Engineer: The site on this PAS fold protein is largely helical, mixing charged and polar side chains with small ones that give a binder little to grip. How does a nanobody cover that surface while satisfying its polar groups?

The target is: MSLSDLMETLQALPSEAPVVFLTDEGEIGAGYHVTELKLSHVTSIDCGTRIANWSEAALQLLDGANGRHMTVGKLSAILGQSMSRVSGLATVPLKAEFAHGNEGMQLYGIDTPELTGAKVIVRLTQLRAQCKPALEMPANQNLSSCCGVSPQSQCCG

The starting nanobody is: EVQLVESGGGLVQPGGSLTLSCAASGFTFSDFTLAWYRQAPGKKRELVAGVSKSGRTVYMDSVKGRFTISRDNAKNSVYLQMNSLRAEDTAVYYCAARRWIGYDKSKTYWGQGTLVTVSS

Folding the sequences together gives this model.
Amino acid sequence: MSLSDLMETLQALPSEAPVVFLTDEGEIGAGYHVTELKLSHVTSIDCGTRIANWSEAALQLLDGANGRHMTVGKLSAILGQSMSRVSGLATVPLKAEFAHGNEGMQLYGIDTPELTGAKVIVRLTQLRAQCKPALEMPANQNLSSCCGVSPQSQCCG
Amino acid sequence: EVQLVESGGGLVQPGGSLTLSCAASGFTFSDFTLAWYRQAPGKKRELVAGVSKSGRTVYMDSVKGRFTISRDNAKNSVYLQMNSLRAEDTAVYYCAARRWIGYDKSKTYWGQGTLVTVSS
Repeated sequence: MSLSDLMETLQALPSEAPVVFLTDEGEIGAGYHVTELKLSHVTSIDCGTRIANWSEAALQLLDGANGRHMTVGKLSAILGQSMSRVSGLATVPLKAEFAHGNEGMQLYGIDTPELTGAKVIVRLTQLRAQCKPALEMPANQNLSSCCGVSPQSQCCG
Repeated sequence: EVQLVESGGGLVQPGGSLTLSCAASGFTFSDFTLAWYRQAPGKKRELVAGVSKSGRTVYMDSVKGRFTISRDNAKNSVYLQMNSLRAEDTAVYYCAARRWIGYDKSKTYWGQGTLVTVSS
């Protein structure tokens, strides 16, 4: 999902509705802030020794303790201002940066906003490391260049 | 002048179906986000379904899988197909068109409403 995709969905929602971000650990605290939108150009080498280049965006959130959830209208204004000032920000893949209690920052995928009751719910899904060569190969091929021992990893089969 | 005219409301039994229509004039239809809102007696007006300029849809939870919003830019119309109607769907349904001015302001235009009554 890109920032422009997020904006189109928000623009179809009630402007006065509060926006609630959820992680697997619960709600991001009321009074949260958008602290930064970042555009990054990434060069990587994967465990199959392939080089990739791409651009991506990050929405950085600061946990709140007290206050009010910002409205759809306010969030849309913040995002739109950033898109108008940072060329290329709108169309690249968007992630969130956040940590409950503002202790350690993690990466999240951003789900499509959903209206639940009078609130707009935006779920944040914690991102996991992936082995790109294993995702592209049949299971019976040699994966020695990306073998791991993690129970959650499917890199080596 | 922006004008939105709803039609298709009426009395229907639980489990029945209705199609609401909203004909729009006085603006460039493709530039607007379209939506259906409803207001039951004693309740606040609430979004039922919305559709963006590019056709992305949103729905309130209680209508997902039962209602379908669609837009036809060639006919300047937005529709709400309502299936499996329940008594709690009884409300006045309003067509809404929203234009965003830049990214931080919007103007919403409303129709006059059409009554949907779901009653045995």

Analyst: Every structure and every effect on binding here is computed, not measured. Numbering is sequential along each chain and follows no antibody scheme.

Engineer: The binder's V58, in CDR2, rests against the target's A12 and L13. Might V58Q make this a weaker binder?

Analyst: Yes, a far weaker one, by prediction. No reliable pose emerges, perhaps because a longer, polar side chain suits this nonpolar patch poorly. The starting design remains the running best.

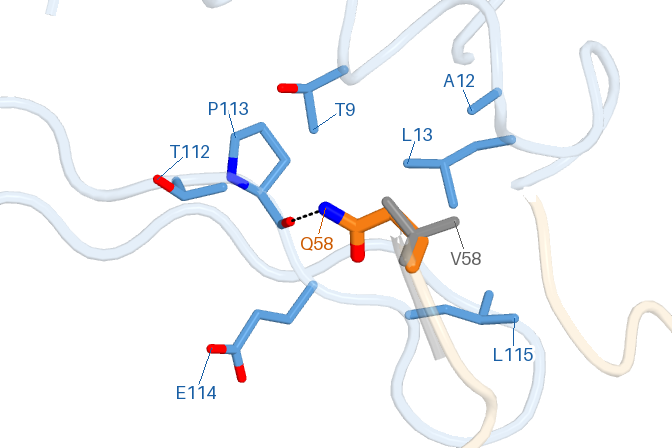
V58Q near target A12 and L13, with the old side chain gray, the new one orange and target residues blue. These views use one predicted model apiece and draw its polar contacts as dashes; a bond that most other predictions lack is treated as absent in the text.

Engineer: R98, in CDR3, hydrogen-bonds to the target backbone at Q11 and L13. Tell me whether R98K gains or loses affinity.

Analyst: It gains predicted affinity and becomes the running best. Lysine makes the same backbone bonds, so the contacts don't explain the gain, though its smaller charged tip may fit more easily.

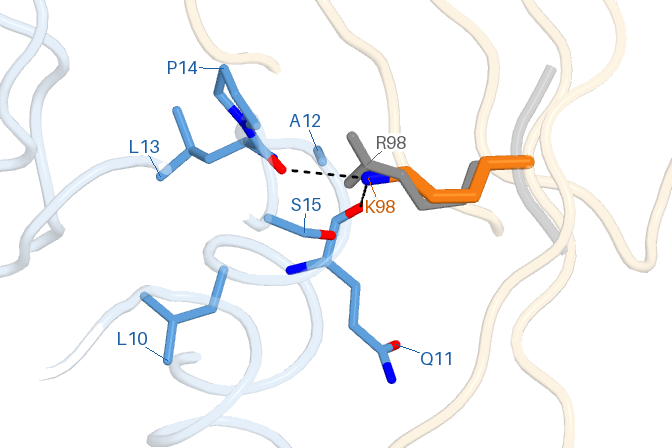
R98K beside target Q11, A12 and L13.

Engineer: D104, also in CDR3, only grazes the target's A77. What's D104F likely to do to binding?

Analyst: Likely diminish it, so D104 stays. Phenylalanine also just brushes A77, and its ring may be left exposed with nothing gained in return.

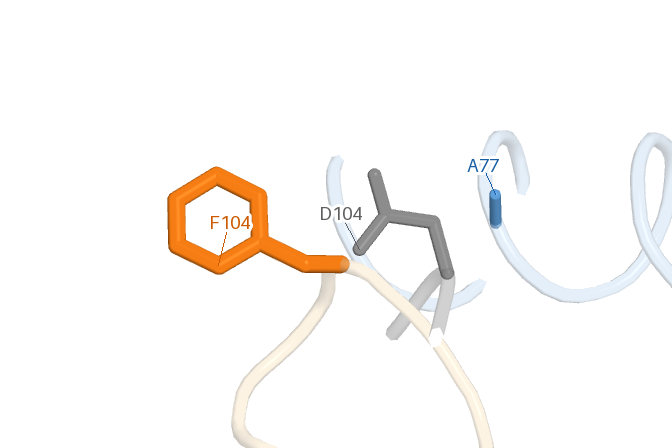
D104F beside target A77.

Engineer: Its neighbour Y103 lies against the target's G80, Q81 and S84. Should I expect Y103S to leave binding intact, or change it?

Analyst: Expect a change for the worse. Serine merely skims target A77, and the framework's D61 and K64 lose their contacts with target T116 and E114. The large ring probably helps seat the whole nanobody.

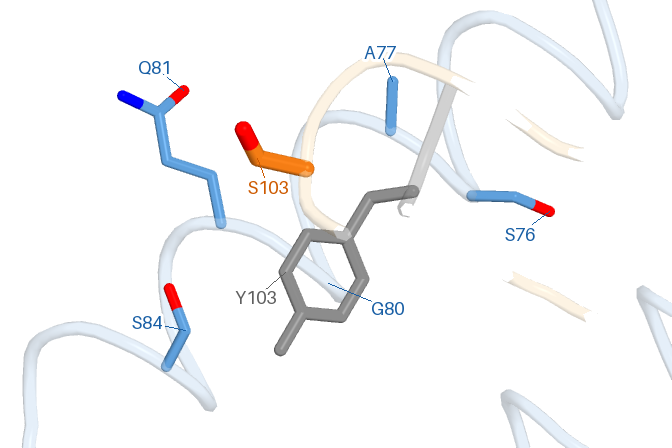
Y103S with target A77, G80, Q81 and S84.

Engineer: In CDR2, S52 sits against the target's E8 and hydrogen-bonds to it. I was wondering whether S52R weakens binding.

Analyst: Yes, predicted binding is far weaker, and no dependable pose is found. Arginine would complement glutamate's charge, but there may be no room for it.

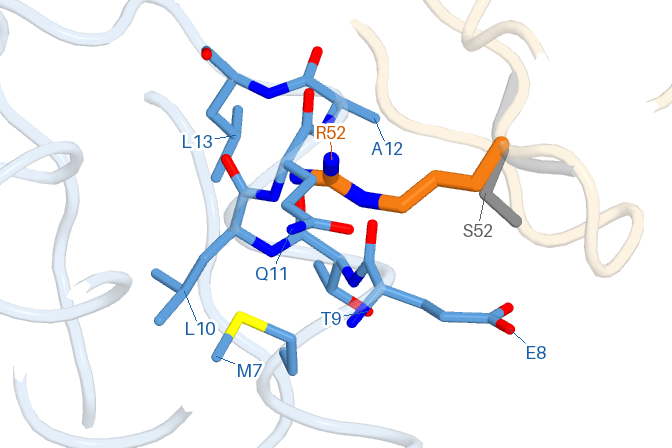
S52R laid onto the earlier design's pose, near target E8, T9 and A12.

Engineer: Back to the binder's V58, on target A12 and L13. Does V58F gain or lose affinity?

Analyst: It loses a great deal of modelled affinity, with no convincing placement on the target. Since glutamine and phenylalanine both fare badly, this spot seems to need valine's compact shape, and being nonpolar is not enough.

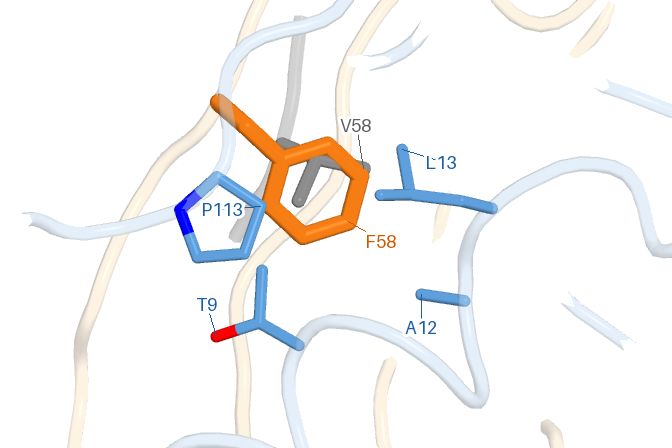
V58F near target T9, A12, L13 and P113.

Engineer: S54, in CDR2, also hydrogen-bonds to the target's E8. What's S54N likely to do?

Analyst: Likely diminish binding sharply. Asparagine bonds to E8 and presses against it, but the binder's S52 loses its own bond to E8. The amide may be displacing a more valuable interaction.

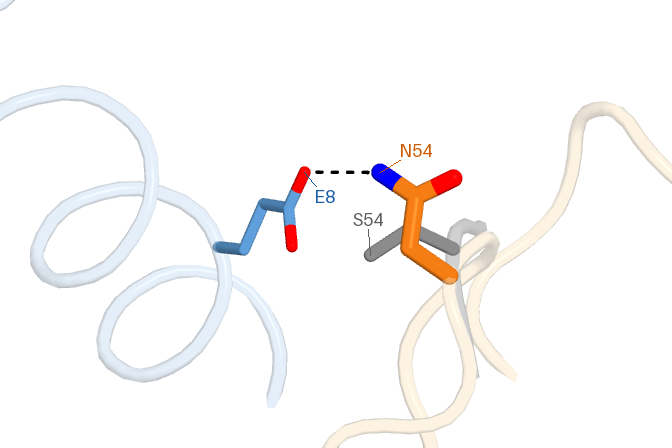
S54N beside target E8.

Engineer: T33, in CDR1, touches the target's A12. Should I expect T33I to leave binding intact, or change it?

Analyst: Change it, for the better, in the prediction. Isoleucine covers target Q11 as well as A12. In CDR3, W100 regains a bond to the Q11 backbone seen in the starting design, while Y103 reaches target M7 and bonds through its backbone to target S76. The added nonpolar surface probably fills a gap and settles that loop. The running best now carries T33I/R98K.

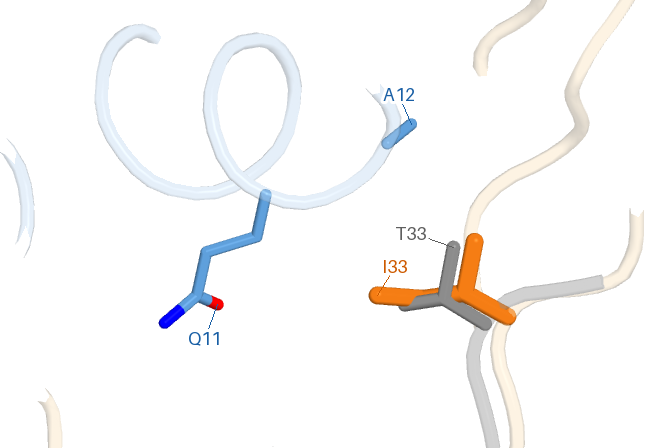
T33I beside target Q11 and A12.

Engineer: In that design the binder's S52 still touches and bonds to target E8. Does S52R make this version a weaker binder?

Analyst: Yes, it is computed to be far weaker, again without a trustworthy pose. The presumed crowding seems to persist with I33 in place.

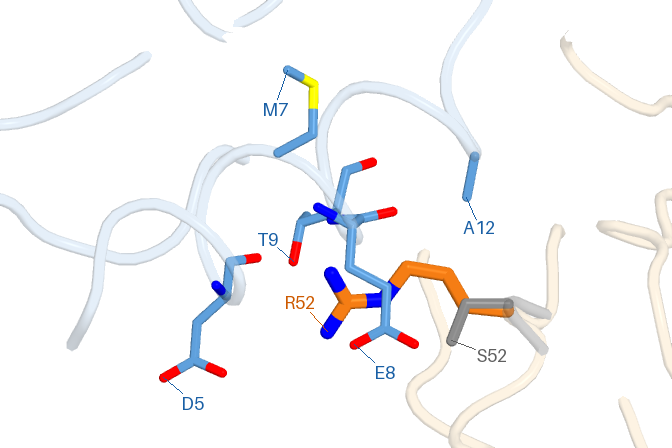
S52R laid onto the earlier design's pose, near target D5, E8 and A12.

Engineer: G102, in CDR3, has no lasting contact with the target. Tell me whether G102P gains or loses affinity.

Analyst: It is predicted to lose heavily. Proline makes no steady contact either, but the binder's K98 loses its bond to target L13, and W100 loses its bond to target Q11 and its contact with S76. Glycine probably permits a loop shape that proline's ring forbids.

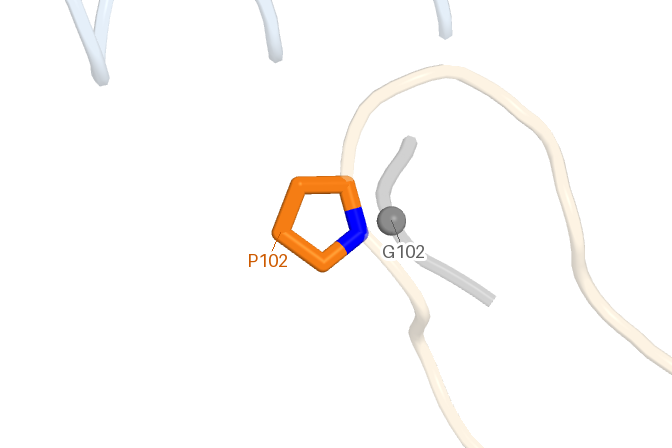
G102P, with no target residue close enough to be drawn.

Engineer: W100 itself bonds to the target's Q11 backbone and lies across Q11, G73 and S76. What's W100N likely to do to binding?

Analyst: Likely diminish it greatly. Asparagine hardly reaches Q11, and the binder's Y103 loses its backbone bond to S76. An amide can donate a hydrogen bond, but presumably cannot replace the indole's reach and broad face.

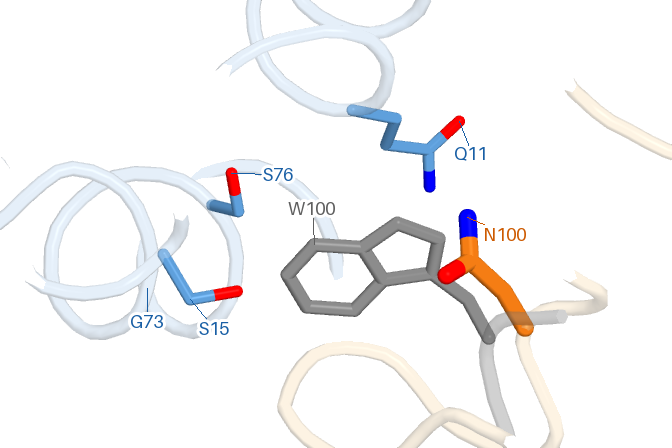
W100N with target Q11, G73 and S76.

Engineer: The binder's S54 now bonds to target E8 through both side chain and backbone. Should I expect S54R to leave binding intact?

Analyst: Yes, expect it to stay about the same. Arginine rests against E8 without those bonds, while the binder's R56 gains contact with target T9, and D61 forms a backbone bond with target L115. Gains and losses may cancel, and the running best keeps S54.

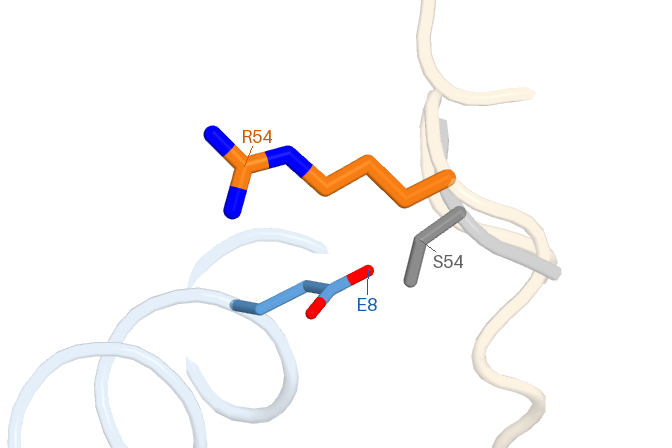
S54R beside target E8.

Engineer: I was wondering whether S54G, which removes the hydroxyl that bonds to target E8, makes a weaker binder.

Analyst: Not weaker, just about equivalent in the prediction, so it isn't carried forward. Glycine keeps the backbone bond to E8. The hydroxyl looks dispensable, which fits the idea that asparagine's problem is interference with the binder's S52.

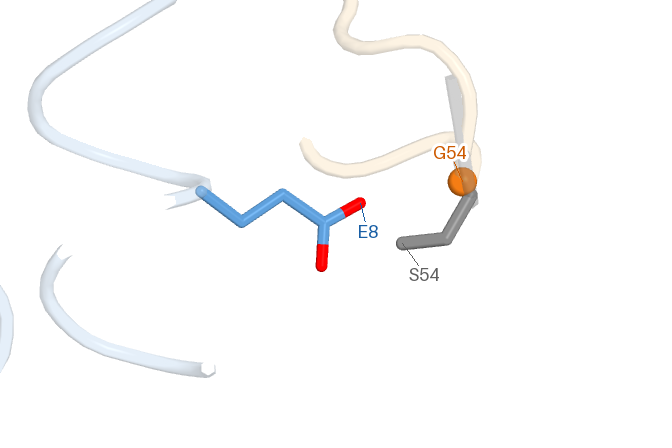
S54G beside target E8.

Engineer: And S52, which touches and bonds to that same glutamate? Tell me whether S52N gains or loses affinity.

Analyst: It loses much of its predicted affinity. Asparagine scarcely meets E8. The binder also loses R56's salt bridge to E8, V58's contact with A12 and W100's with S76. With arginine failing too, even modest extra bulk here seems to push the partners out of register.

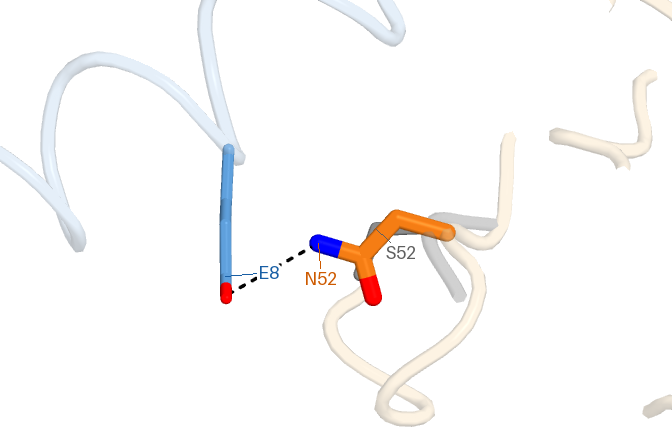
S52N beside target E8.

Engineer: The binder's I33 covers target Q11 and A12. What's I33K likely to do to binding?

Analyst: Likely diminish it severely, and no credible pose remains. Lysine probably forces a long, charged side chain into a snug spot that accepts threonine and prefers isoleucine.

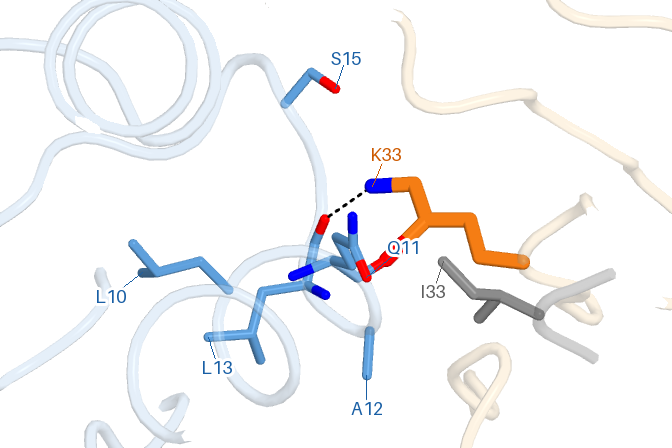
I33K near target Q11, A12 and L13.

Engineer: Return to the binder's W100, spanning target Q11, G73 and S76. Should I expect W100P to leave binding intact, or change it?

Analyst: Expect a large change for the worse. Proline only brushes Q11. The binder's I101 picks up contact with S76, but Y103 loses its hold on target M7, S76 and G80. As with asparagine, removing the indole seems to unseat the neighbouring part of the loop.

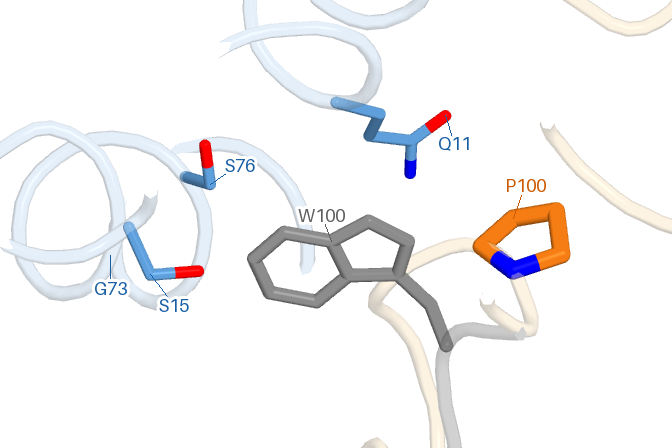
W100P with target Q11, G73 and S76.

Engineer: R56, in CDR2, lies against the target's D5 and E8 and forms salt bridges with both. Might R56Y make this a weaker binder?

Analyst: Yes, far weaker, as modelled. Tyrosine makes only glancing contact with target T9, and the binder's Y103 loses its backbone bond to target S76. A neutral ring probably cannot stand in for a positive charge beside these acids.

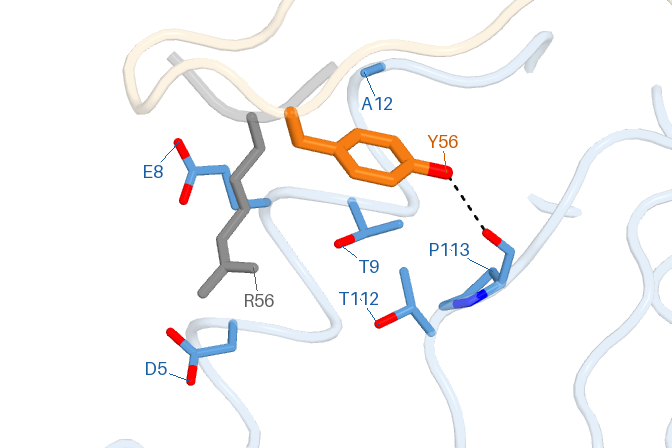
R56Y near target D5, E8 and T9.

Engineer: Which design comes out best overall?

Analyst: T33I/R98K, which is predicted to bind far better than the start, with moderate confidence in the modelled interface.

Its sequence is: EVQLVESGGGLVQPGGSLTLSCAASGFTFSDFILAWYRQAPGKKRELVAGVSKSGRTVYMDSVKGRFTISRDNAKNSVYLQMNSLRAEDTAVYYCAAKRWIGYDKSKTYWGQGTLVTVSS

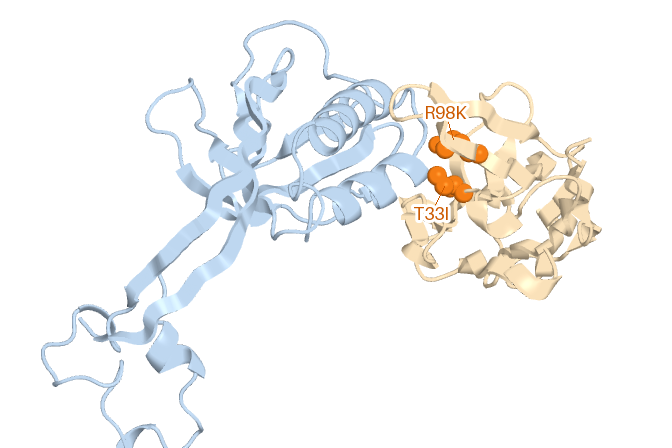
The whole final complex, with the target pale blue, the binder pale orange and the T33I/R98K side chains as orange spheres.

Engineer: So what does this target want from a binder?

Analyst: The predictions favor compact, branched, nonpolar side chains around the target's A12, supplied by the binder's I33 and V58. At the target's acidic D5 and E8, they favor a positive charge at binder position 56 and a small hydrogen-bond donor, serine, at 52. Position 54 is more permissive, accepting glycine or arginine, though not asparagine.

In CDR3, they favor lysine at 98 to bond with the target backbone at Q11 and L13, and large aromatics at 100 and 103 to cover the helical surface around target G73, S76 and G80. The framework also takes part, with L47 on target L13, P14 and L115, D61 on T116, and K64 paired with E114, although no design tests those positions.

The predictions argue against extra bulk at binder positions 52 and 58, lysine at 33, losing the charge at 56, shrinking either aromatic, and adding a ring at 104, where it has little to touch. They also disfavor proline at 102, where glycine makes no steady contact yet appears to let its neighbours make theirs.